The starting design is a 63-residue minibinder that lies along an exposed strand of its target, a zinc finger ZPR1-type domain-containing protein from Thermoprotei.

Target: MSDKKIINEYLMDCPICKAKNSLVIREIIYDMPQYGMSLIVGAKCEKCGYRFSYIIPYEIGKKRIIELKIENERDLNIIMFIGENTDIEIPEIKTEILSSELDEGFVTTVEGLLIRIREQVKTICTDEDNCKNYLMQIDRLLHLNEAFTIKLHDNYGRTRIYSEKIKVNYE

Starting design: MPWWILRIRDDDGNALVILFYFNGDEQVPLSPREAATMSPEELRRAARERFLEETGVDLAEER

Binder I5, R7 and R9 form backbone hydrogen bonds with target L98, E96 and K94. Binder W4 rests against target I97, D103 and F106, while I18, F20, D25 and Q27 face the target helix around Q120. Structures and binding outcomes here are all computed predictions rather than measurements. Each variant is compared with the parent sequence, the best design so far. Edits always refer to binder residues.

## Variant 1

Given M1→V, W4→I, F20→L and Q27→I, the variant is expected to bind less well than the parent sequence. Isoleucine 4 only grazes target I97 and L98, giving up the tryptophan's reach to D103 and F106. Losing that broad ring is a plausible cause, though not isolated.

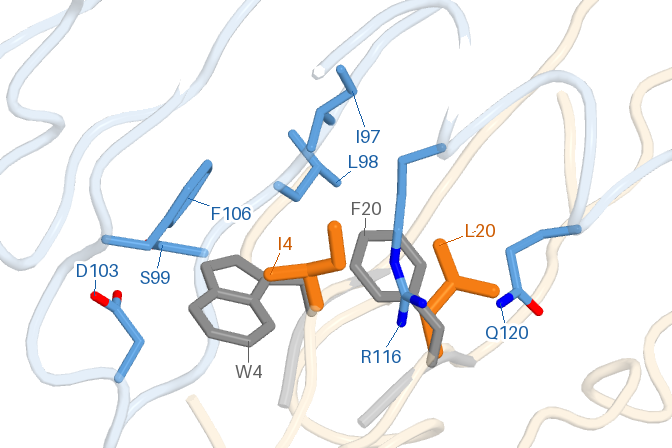
W4→I and F20→L near target I97, F106 and Q120, with old side chains gray, new ones orange and target residues blue. The close-ups each come from a single predicted structure, whose polar contacts are dashed; some don't hold up in repeat predictions, and the text doesn't count them.

## Variant 2

With I18→V and R63→G, predicted affinity stays about level, and the parent sequence stands. Valine loses contact with target V121 and I124, and glycine drops a salt bridge to target E84. Neither interaction seems essential here.

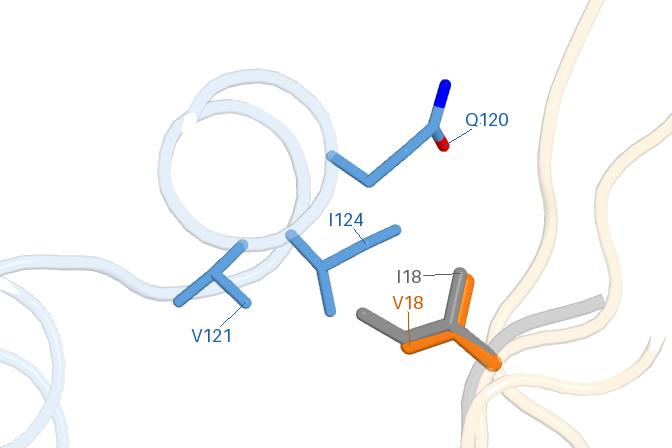
I18→V beside target V121 and I124.

## Variant 3

In the Q27→P, E61→A variant, the modelled interaction strengthens, and both edits carry forward. Proline keeps the glutamine's contact with target I124 and adds T123, while position 61 makes no lasting contact either way. A compact nonpolar ring may suit this helix surface.

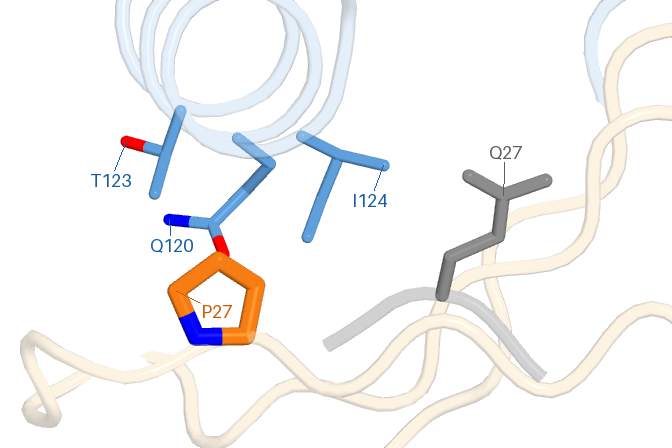
Q27→P overlaid near target T123 and I124.

## Variant 4

Given R7→N, R9→Y, F20→I and A60→M, binding is expected to fall far short of the parent sequence. Both arginines pair with target E96, a charge interaction their neutral replacements cannot supply. The variant cannot be placed reliably, so its contacts are unknown.

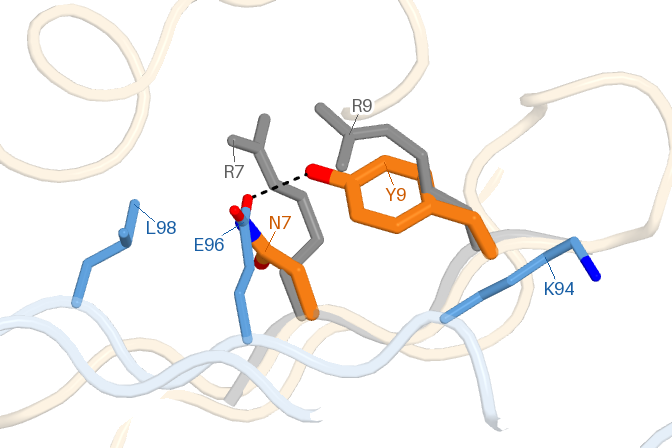
R7→N and R9→Y with target K94, E96 and L98.

## Variant 5

With I5→M, I8→M, A60→S and R63→H, predicted affinity diminishes. Methionine 5 keeps the backbone bond to target L98, and methionine 8 reaches beyond target Y134 to T95 and I138. These broader contacts do not explain the decline.

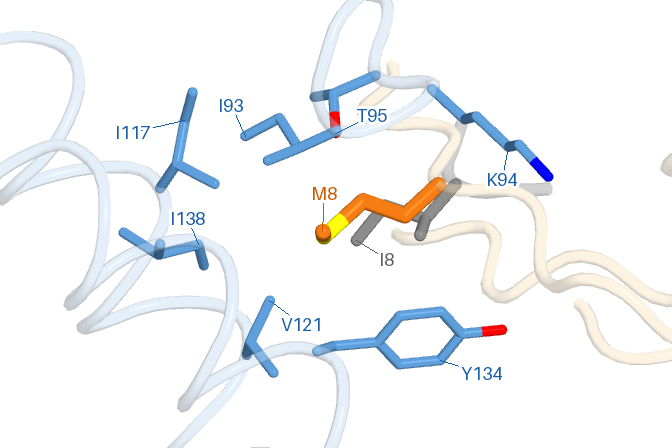
I8→M among target T95, Y134 and I138.

## Variant 6

In the F22→N, P29→V, R44→G, A60→Y variant, the modelled interaction weakens greatly. Asparagine 22 hydrogen-bonds to target R116, but position 44 loses its bond to the target S99 backbone, and binder R48 parts from target E101. Glycine removes a side chain and may also loosen the helix carrying both positions.

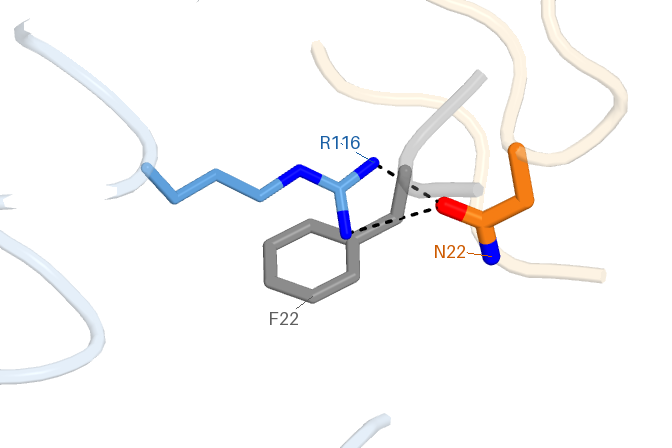
F22→N overlaid beside target R116.

## Variant 7

Given P2→A and P27→E, the variant is expected to bind less well than the parent sequence. Proline 2 rests against target E104, whereas alanine only skims that loop. Glutamate 27 keeps target I124 but loses T123. Either ring may provide useful fit or rigidity.

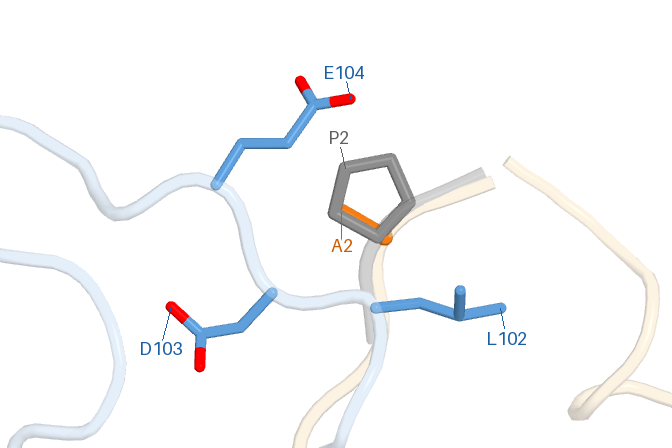
P2→A near target L102, D103 and E104.

## Variant 8

With D10→Q and F20→K, predicted affinity drops. Position 10 remains marginal, while lysine 20 scarcely reaches target Q120, where the phenylalanine sits snugly. A flexible, charged chain probably replaces that flat nonpolar surface poorly, especially near the positive target R116.

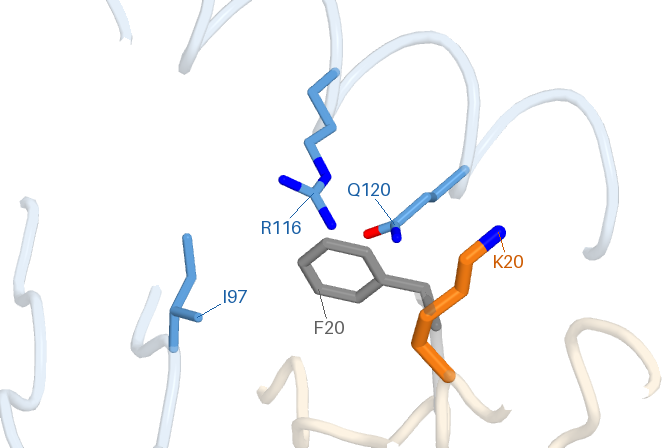
F20→K near target I97, R116 and Q120.

## Variant 9

In the R9→L, I18→A variant, the modelled interaction weakens. Leucine keeps the backbone bond to target K94 but forfeits the E96 salt bridge, and alanine leaves target V121 and I124. Variant 2 tolerates that second loss, making the missing charge the likelier cause.

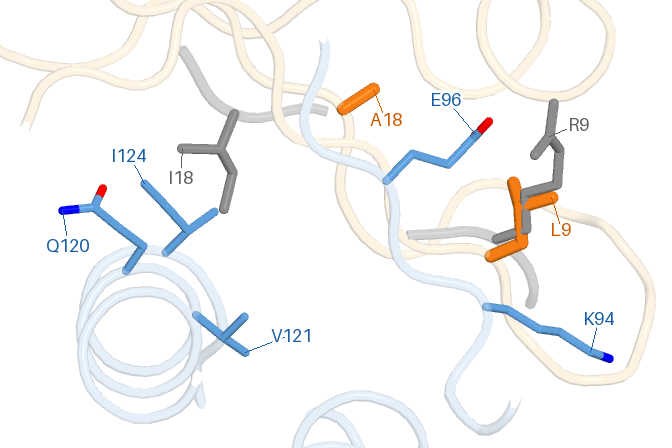
R9→L and I18→A with target K94, E96, V121 and I124.

## Variant 10

Given W4→Y, F22→A, P27→E and R44→K, expected binding falls below that of the parent sequence. The first three edits give up target F106, R116 and T123, respectively. Lysine 44 trades the bond to the target S99 backbone for a D87 salt bridge and contact with L98, apparently too little compensation.

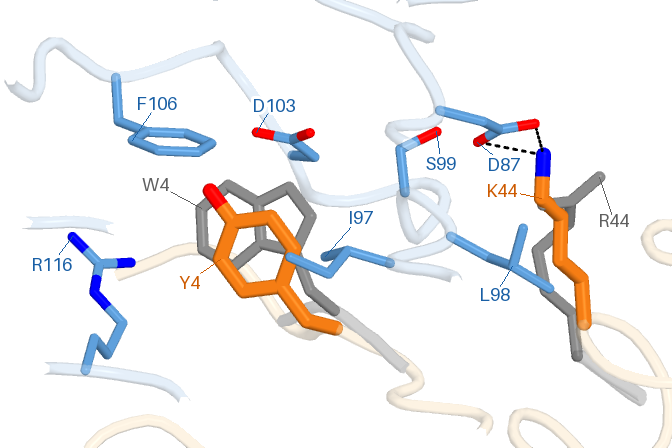
W4→Y and R44→K near target D87, S99 and F106.

## Variant 11

With L16→N and F22→T, predicted affinity declines. Asparagine loses the leucine's faint contact with target I124 and C125, and threonine loses target R116. Both edits make nonpolar positions polar, but their effects cannot be separated.

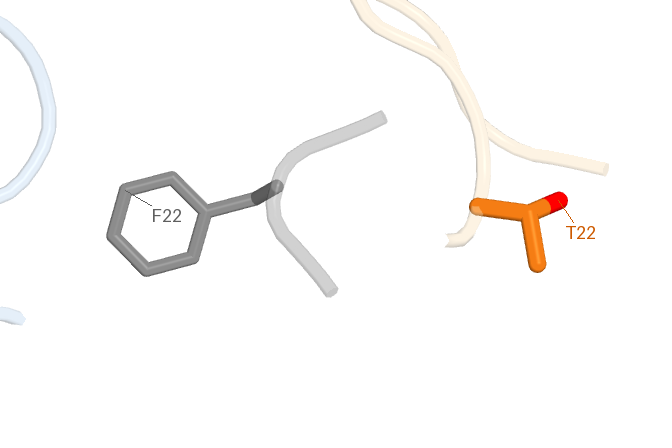
F22→T overlaid, with no target residue close enough to draw.

## Variant 12

In the W4→Y, I5→G, R44→H, R48→N variant, the modelled interaction weakens sharply. No dependable placement emerges. Glycine may destabilize the strand paired with target L98, and the arginines that reach target S99 and E101 are gone.

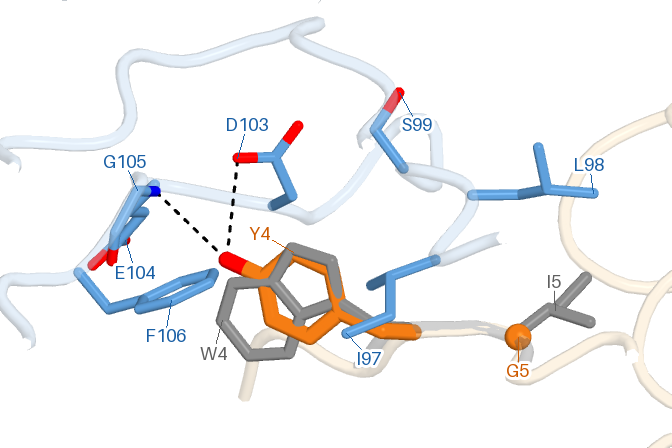
W4→Y and I5→G with target I97, L98 and F106.

## Variant 13

Given M1→G, Y21→N, D25→P and E26→L, the variant is expected to surpass the parent sequence in binding, and all four edits carry forward. Where aspartate 25 makes no lasting contact, proline nestles against target Q120, T123 and I124. Asparagine 21 hydrogen-bonds to target R116, as the tyrosine backbone does, and adds a backbone bond to Q120. Better coverage of this helix may explain the gain.

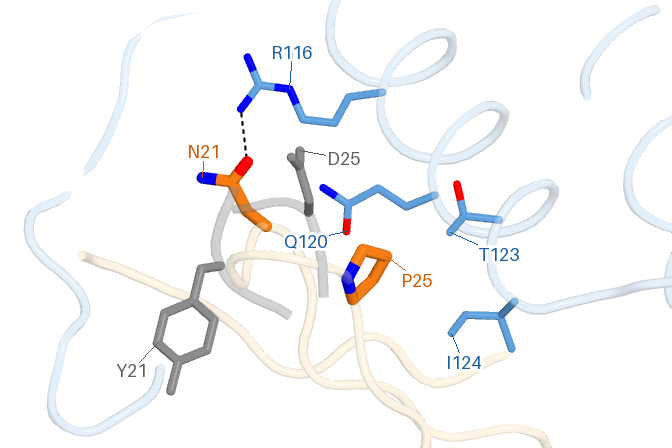
D25→P and Y21→N overlaid near target R116, Q120, T123 and I124.

## Variant 14

With P2→A, R44→K, L59→I and A61→I, predicted affinity falls steeply. Lysine retains bonds to target D87 and S99 but loses the one to the S99 backbone, perhaps because it lacks arginine's branched tip. Position 59 also loses target E101, and binder W4 loses target L98, D103 and G105, so the cause may be shared.

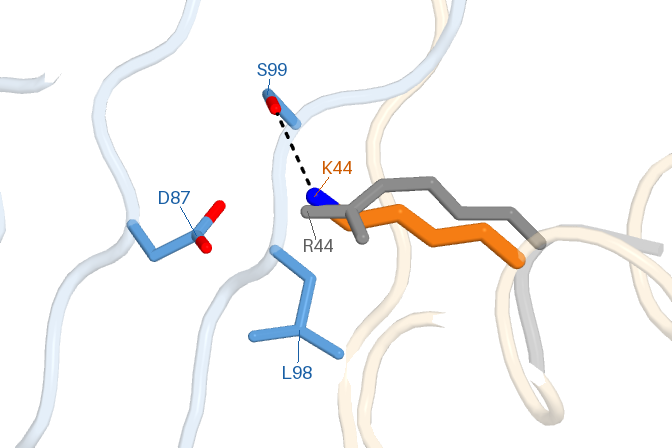
R44→K beside target D87, L98 and S99.

## Variant 15

In the L19→A, F22→A, R50→A, E62→P variant, the modelled interaction strengthens, making this the parent sequence. Proline 62 settles against target L102, a nonpolar contact the glutamate lacks, and binder L43 gains target L98. These may outweigh binder W3 losing some contact with the target loop. The alanines replace side chains making little or no contact.

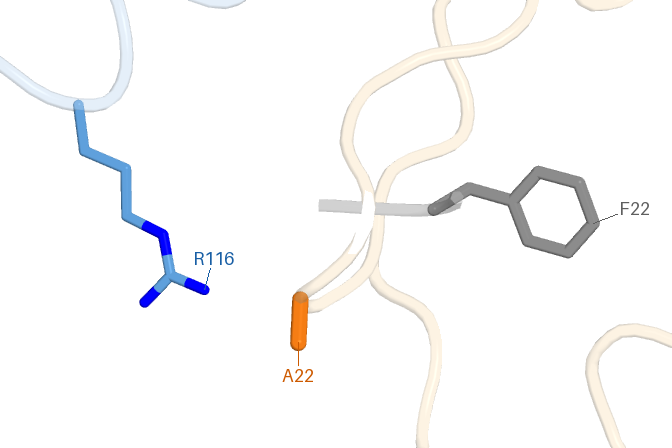
F22→A overlaid beside target R116.

## Variant 16

Given N21→S and P40→E, binding is expected to fall short of the parent sequence. Serine loses a light contact with target R116. Glutamate 40 still meets target L98 but brings negative charge near target D87, whose salt bridge with binder R44 disappears. Repulsion probably contributes.

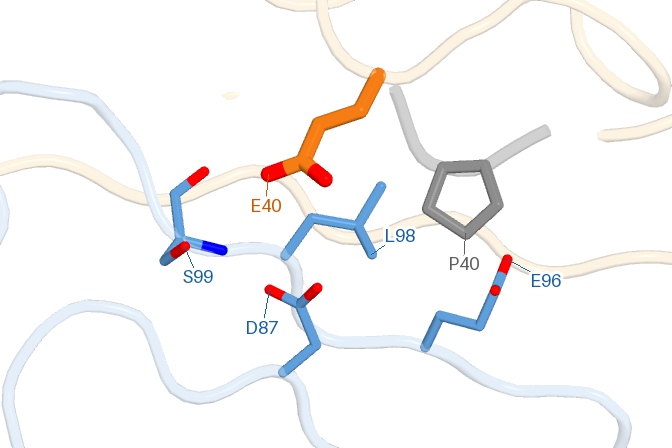
P40→E near target D87 and L98.

## Variant 17

With R7→H, I8→V, F20→L and R44→L, predicted affinity is greatly diminished. The edits remove the arginines paired with target E96 and D87 and shrink two nonpolar contact residues. The new arrangement is too uncertain to show which matters most.

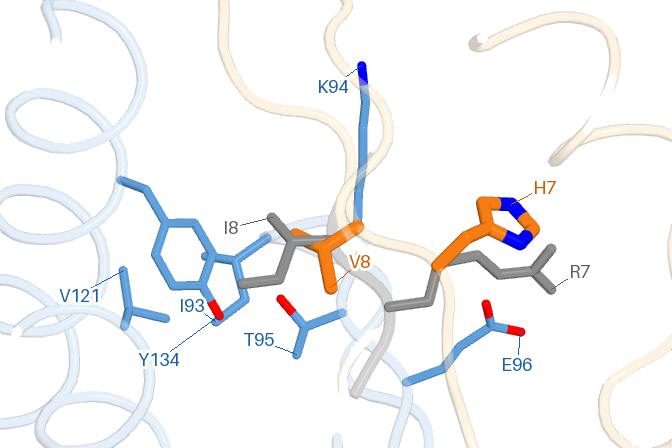
I8→V and R7→H overlaid on the earlier pose, near target T95, E96 and Y134.

## What the predictions favor

Variant 15 is the best overall, with far better predicted binding than the starting design.

Final design: GPWWILRIRDDDGNALVIAFNANGPLPVPLSPREAATMSPEELRRAAREAFLEETGVDLAAPR

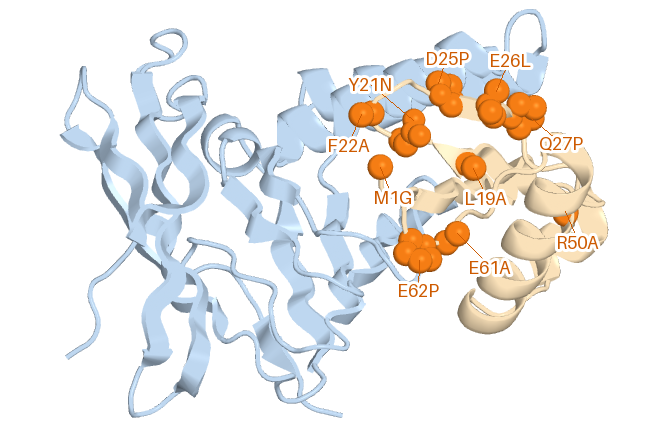
The final complex, with the target pale blue, the binder pale orange and side chains changed from the start as orange spheres.

The predictions favor a binder strand paired with target K94 to L98, with arginines at binder positions 7 and 9 to meet target E96. They favor large aromatics at binder W4 and F20, and arginines at 44 and 48 to reach target D87, S99 and E101. Gains accompany compact prolines at binder 25 and 27, against the target helix, and at 62, against target L102. Binder 18 tolerates valine and 22 can take alanine, although every edit comes in a group, so individual preferences remain inferences.

The changes to avoid are shrinking binder W4, replacing F20 or R44 (even with lysine), neutralizing R7 or R9, putting glycine in the pairing strand, and placing an acidic side chain at binder 27 or 40.